Binding a charged and nonpolar helical surface on a colicin-like immunity protein

A surface that mixes exposed nonpolar patches with charged side chains asks two things of a binder: to cover the patches closely, and to offer partners to the charges it shields from water. Such a site lies on the helices of the self-protective colicin-like immunity protein from an unclassified Butyrivibrio, represented here by what may be a single domain. All structures are models, and every effect on binding is a computed estimate that no experiment has tested.

The target sequence is: MEKVLGLFKELLQFFKNYGDSRITPQYKSLQGAIEYLESDALEEDKVDCIEACYRSLYPPREGLSEFYVFNKDADRMNEINSELERIKGELGRAVAAVLDQ

The starting design, a 64-residue minibinder, is: SLKDDLYLLAFLVELIAVSLARKARRAGREGLGITEEEGERIARRIEETAERIKERIMEIAEAL

Backbone model:
């Protein structure tokens, strides 16, 4: 639970730093999910929230599957997108662990 | 903004669908008045309905 919350916050901050209109729906989903996870909701409802947020991050088209950050400096661009891929990888594993319970 | 509220509403629709689908599947697995097949059918119908609603909300939001 706490791992996923932390990664949602990392991803939200990443979008604050590097996001644009392409992922506004994902940004709003993260905000709603973080607020819900920090509430006094029941644990099983929080697990549903995690699943719902993760689904919203990976719609059939666009979303995190297709999002890349462009930067005129190739080294900087690689650095930024490597951070995104780290977050995505850790998040996928953390969400899978929560949903496997 | 209305646009932002609609994006949040789309997320809330997804959350409700996930919760209701889980409960339907659990009721089927636990034999609580429905079979496993009935629980799965109800859950999939919930998910399909939610997807149509979310698509409509997203279309409205994108137009604003």
């Amino acid at each position: 639970m706490e791992k996923v919350l932390g990664l949602f916050k990392e991803l939200l901050q990443f979008f604050k730093n590097y996001g644009d209109s392409r992922i506004t729906p994902q940004y709003k989903s993260l905000q709603g999910a973080i607020e819900y996870l920090e509430s006094d909701a029941l644990e099983e409802d929080k697990v549903d929230c995690i699943e719902a947020c993760y689904r919203s991050l990976y719609p059939p088209r666009e979303g995190l599957s297709e999002f890349y950050v462009f930067n005129k400096d190739a080294d900087r661009m690689n650095e930024i997108n490597s951070e995104l891929e780290r977050i995505k990888g850790e998040l996928g594993r953390a969400v899978a662990a929560v949903l496997d319970q | 903004s209305l646009k932002d509220d609609l994006y949040l509403l789309a997320f809330l629709v997804e959350l409700i669908a996930v919760s209701l689908a889980r409960k339907a599947r659990r009721a089927g697995r636990e034999g609580l008045g429905i079979t496993e097949e009935e629980g799965e059918r109800i859950a999939r119908r919930i998910e399909e309905t939610a997807e149509r609603i979310k698509e409509r909300i997203m279309e409205i939001a994108e137009a604003l």

The binder's first helix supplies most of the starting interface. At one end, its D4 and Y7 meet target K28. In the middle, F11, L15 and V18 cover a patch around target A52, while E14 pairs with target R55. At the other end, R22 and R26 face an acidic cluster formed by target E44, D45 and D48. Each variant is made from the running best and compared with it, and mutations always refer to the binder.

The first variant, E14I, is strongly disfavored by the calculation. Isoleucine still lies against target A52 and R55 but cannot form the glutamate's salt bridge to the arginine. Contacts also lapse between binder F11 and target G32, L15 and target Y36, and S19 and target D48. Leaving R55 without an acidic partner is a plausible cost in this setting.

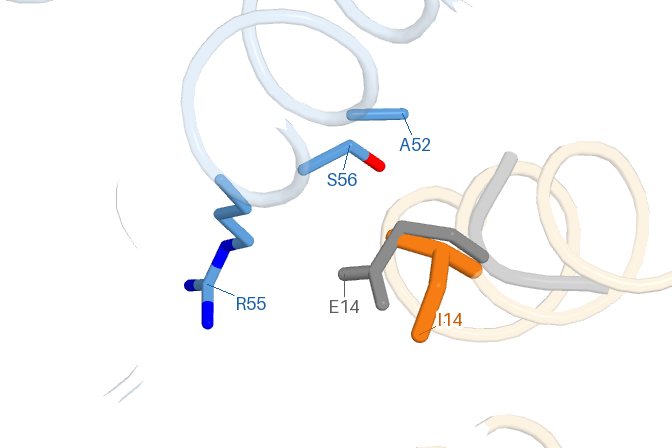
E14I beside target A52, R55 and S56, with the old side chain gray, the new one orange and target residues blue. Throughout, dashed lines are the polar contacts of just the one model drawn; the text goes by what most predictions agree on, which may be fewer bonds.

With R22Q, predicted binding is much weaker. The arginine forms salt bridges with target E44, D45 and D48, whereas glutamine only grazes D48, and the hydrogen bond from binder S19 to D48 also disappears. A shorter, neutral side chain appears to be a poor substitute for a positive charge amid these carboxylates.

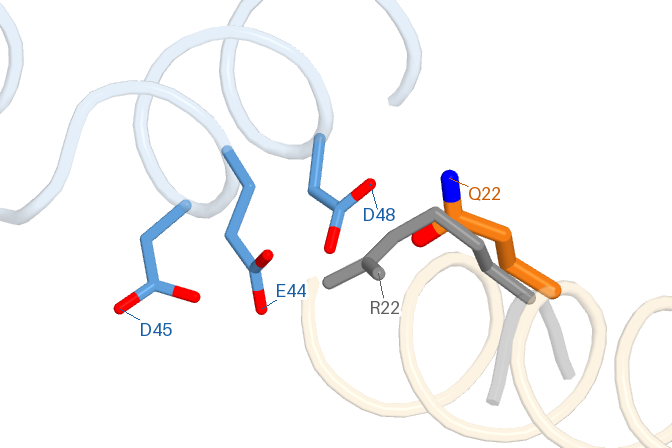
R22Q with target E44, D45 and D48.

The calculation favors L15F, which becomes the running best. Like leucine, phenylalanine rests on target Y36, D48 and C49, although it gives up A52, and binder D4 loses its salt bridge to target K28. The contacts alone do not explain the gain, but a broad aromatic ring may fill the space beside Y36 more snugly.

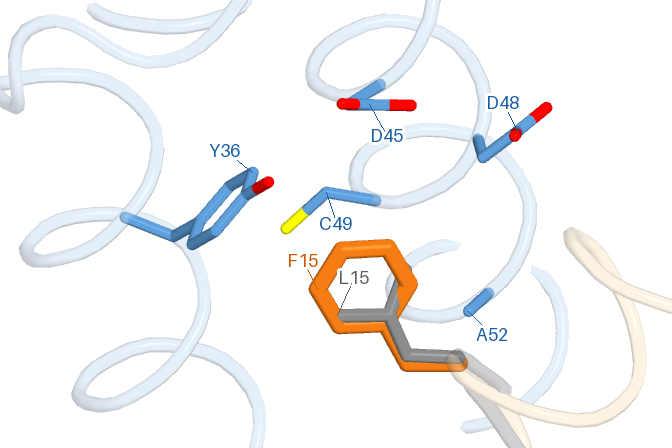
L15F with target Y36, D45, D48, C49 and A52.

Combining F15W and V18E is heavily disfavored. No reliable bound arrangement emerges, so the new contacts are unknown. Tryptophan may be too large for the phenylalanine's place, and glutamate would put a negative charge where valine lies against target D48, E51 and A52. Either mutation could be responsible.

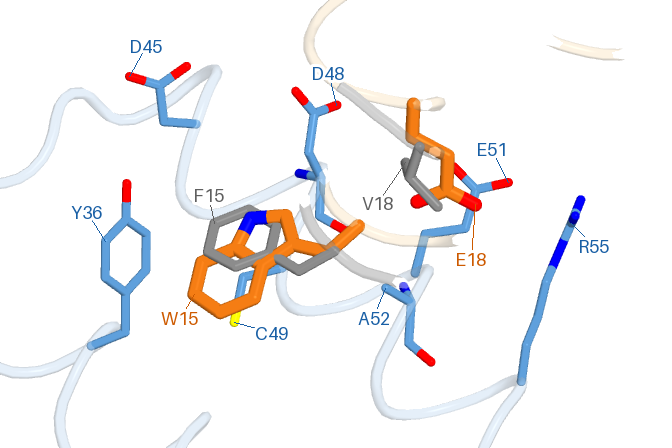
F15W and V18E with target Y36, D45, D48, C49, E51, A52 and R55.

Predicted binding is stronger for D4E, E14I and E47D together, and this variant becomes the running best. E4 keeps the aspartate's contact with target K28, while I14 touches target A52 and again forfeits the salt bridge to R55. This time, however, D47 and the binder's own E51, both on the second helix, form new salt bridges with R55, and F15 reaches A52. These replacement partners may explain why E14I is now tolerated, though the individual contributions cannot be separated.

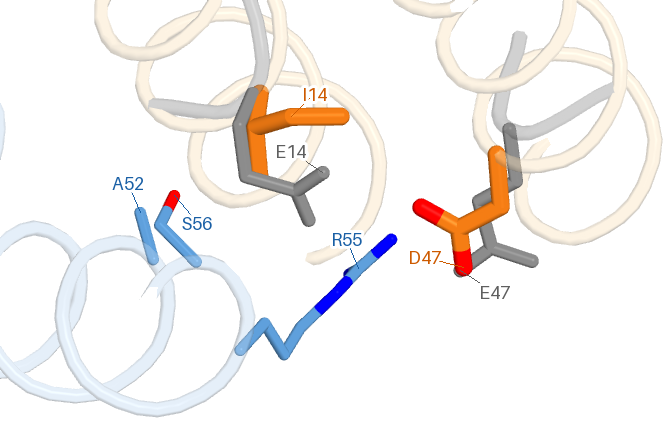
E14I and E47D with target A52, R55 and S56.

The variant carrying F11T, R22F and R26F is sharply disfavored. Its placement on the target is uncertain. Threonine is probably too small to replace a ring spanning target S29, G32, A33, A52 and C53, and the phenylalanines cannot make the arginines' salt bridges to the acidic cluster. The loss cannot be assigned to any one mutation.

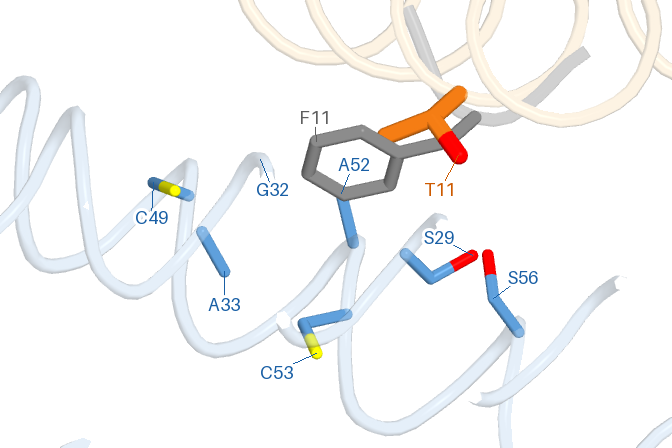
F11T, with the variant laid onto the earlier design's pose, beside target S29, G32, A33, C49, A52, C53 and S56.

Pairing I14E with L32R makes predicted binding far weaker. The restored glutamate touches target A52 and R55 and hydrogen bonds to S56, but does not recover its salt bridge. Binder position 32, in the loop, has no lasting target contact as either residue. Elsewhere, F15 loses A52, S19 engages target D48, and R22 trades target E44 for target E51. Glutamate may suit position 14 less well once other acids serve R55, although an indirect effect of L32R is also possible.

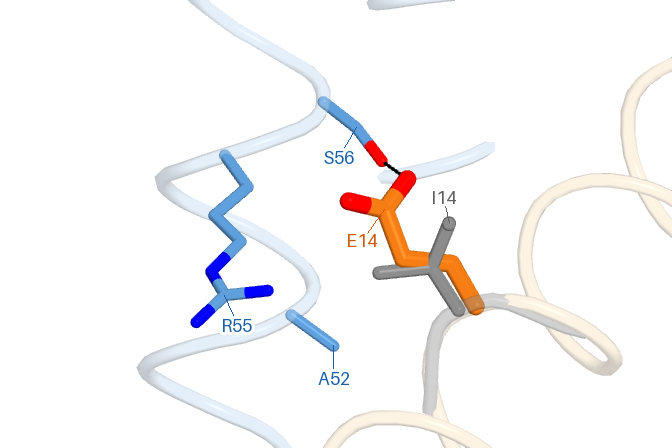
I14E with target A52, R55 and S56.

D47Y is disfavored by the calculation. Tyrosine lies against target R55, as I14 now does too, but the salt bridges from both D47 and binder E51 are gone. Packing around this arginine apparently does not make up for the lost charge pairing.

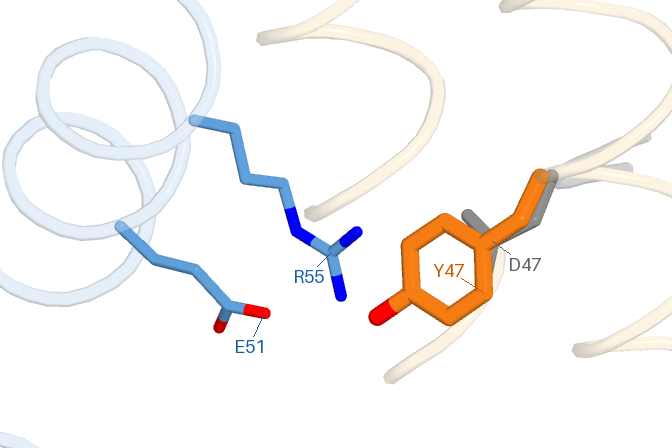
D47Y with target E51 and R55.

For E4N with V18Y, predicted binding is considerably weaker. The model settles on no dependable complex. Asparagine removes the negative charge near target K28, and tyrosine may crowd the space that valine occupies against target D48, E51 and A52. As with V18E, the accompanying mutation prevents a verdict on position 18 alone.

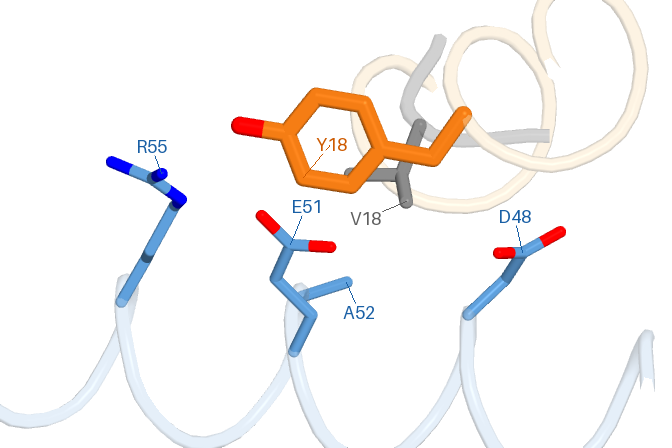
V18Y with target D48, E51, A52 and R55.

The single mutation Y7M is strongly disfavored. Methionine touches the same target residues as tyrosine, T24, P25 and K28, and binder S19 even gains a hydrogen bond to target D48, so the contacts leave the result unexplained. A flat, rigid ring may cover the proline and the lysine's hydrocarbon stem better than a flexible chain does.

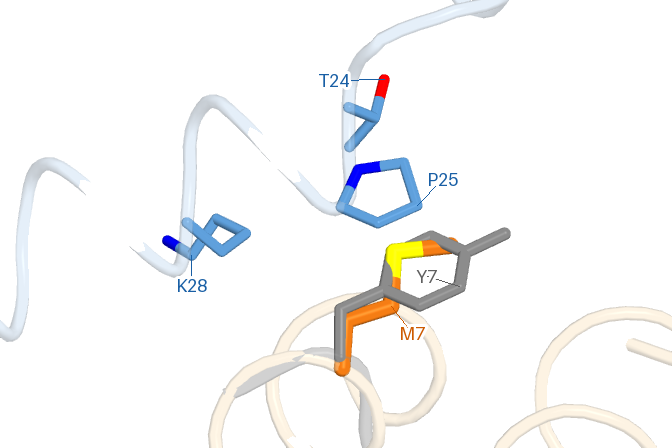
Y7M with target T24, P25 and K28.

R26E leaves predicted binding essentially unchanged and is not carried forward. The salt bridge to target E44 gives way to a close approach of like charges. That this costs so little suggests an exposed, peripheral pairing that water can screen, in contrast to the one made by R22.

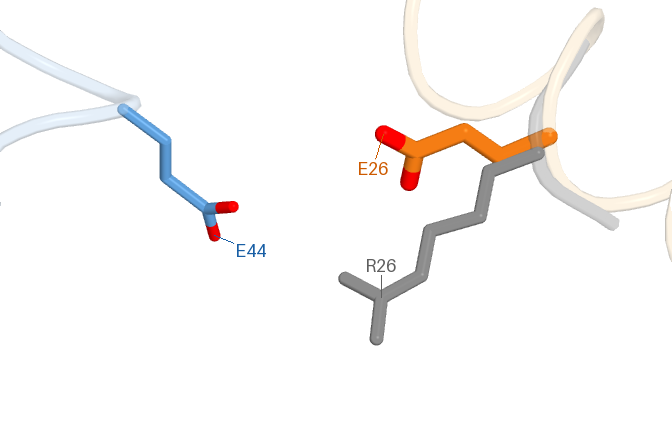
R26E with target E44.

The calculation weighs heavily against E4Y combined with F15I. It yields no trustworthy binding mode. Tyrosine removes the charge beside target K28, while the smaller, branched isoleucine may not reproduce the ring's fit against target Y36, D48, C49 and A52. Which matters more remains open.

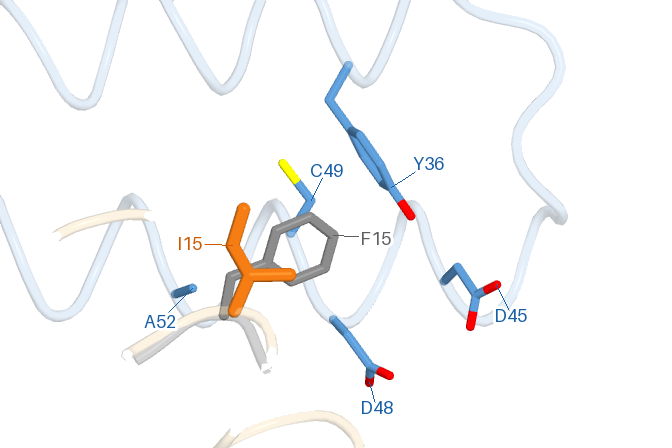
F15I with target Y36, D45, D48, C49 and A52.

G39A is neither favored nor disfavored, and the running best stays as it is. Alanine generally stabilizes helices relative to glycine, but neither residue holds a contact with the target from this position on the second helix.

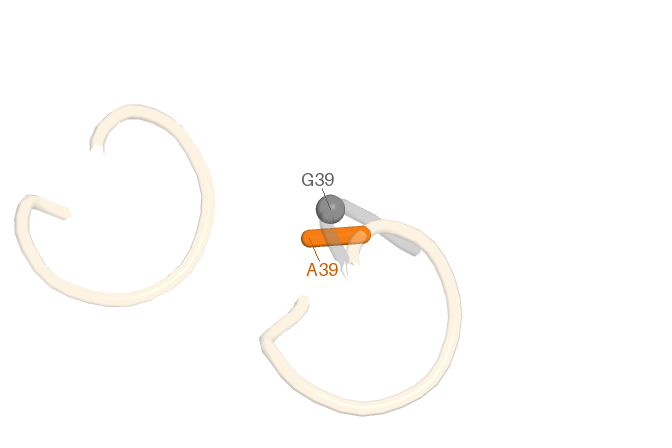
G39A, with no target residue close enough to be drawn.

Together, A21M and E62D give stronger predicted binding, and both pass into the running best. Methionine just reaches target R55, where alanine has no persistent contact, and I14 now also lies against that arginine. Position 62 stays out of contact before and after. Extra nonpolar cover around R55 could help, but the contact changes are small and neither mutation is tried alone.

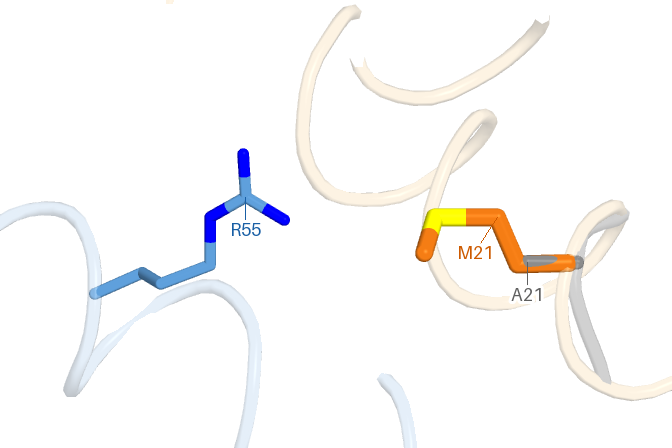
A21M with target R55.

Predicted binding is much weaker when I14E, M21Q and R22F are combined. E14 regains a salt bridge to target R55, while binder E51 loses its own. Glutamine brushes R55 as methionine does, and V18 gains contact with it, but F15 loses target A52. F22 merely rests on target E44, with all the salt bridges to the acidic cluster gone. That loss echoes R22Q and is a likely contributor, though the other mutations may share in the effect.

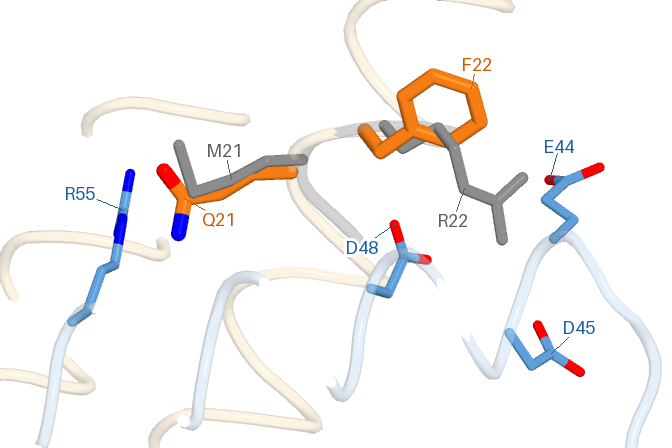
R22F and M21Q with target E44, D45, D48 and R55.

The calculation disfavors L8E with E51D. Binder D51 preserves the salt bridge to target R55, and E8 keeps leucine's faint contact with target K28 while losing that with G32. These differences offer little explanation; a charge at the rim of the nonpolar patch or the aspartate's shorter reach might be the cause.

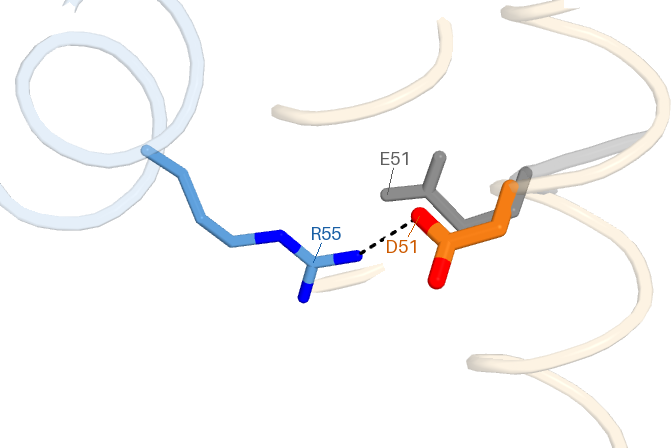
Binder E51D with target R55.

The best design overall carries D4E, E14I, L15F, A21M, E47D and E62D. Its interface is modeled with confidence, and its predicted binding is far stronger than that of the starting design.

Its sequence is: SLKEDLYLLAFLVIFIAVSLMRKARRAGREGLGITEEEGERIARRIDETAERIKERIMEIADAL

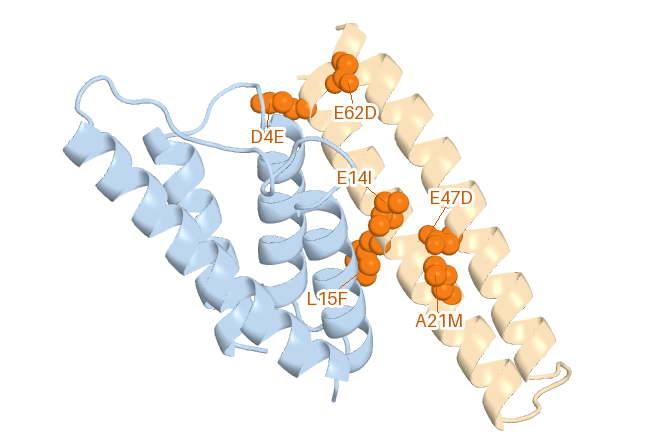
The whole final complex, with the target pale blue, the binder pale orange and side chains that differ from the start as orange spheres.

For this target, the predictions favor a helix that lays aromatic rings along the site: Y7 over target P25 and K28, F11 over G32, A33 and C53, and F15 beside Y36 and C49. A compact V18 completes the patch at target A52, although the evidence at positions 11 and 18 comes only from combined mutations. The calculation also favors arginine at binder position 22, facing target E44, D45 and D48, and acidic partners for target R55. With binder D47 and E51 in that role, position 14 can be nonpolar, and M21 may add cover. An acid at position 4 near target K28 is retained without being shown essential, while the charge at position 26 appears dispensable. The predictions argue against neutralizing R22, replacing the Y7 ring with a flexible chain or stripping R55 of its salt bridges, and more tentatively against placing bulky or acidic side chains at position 18.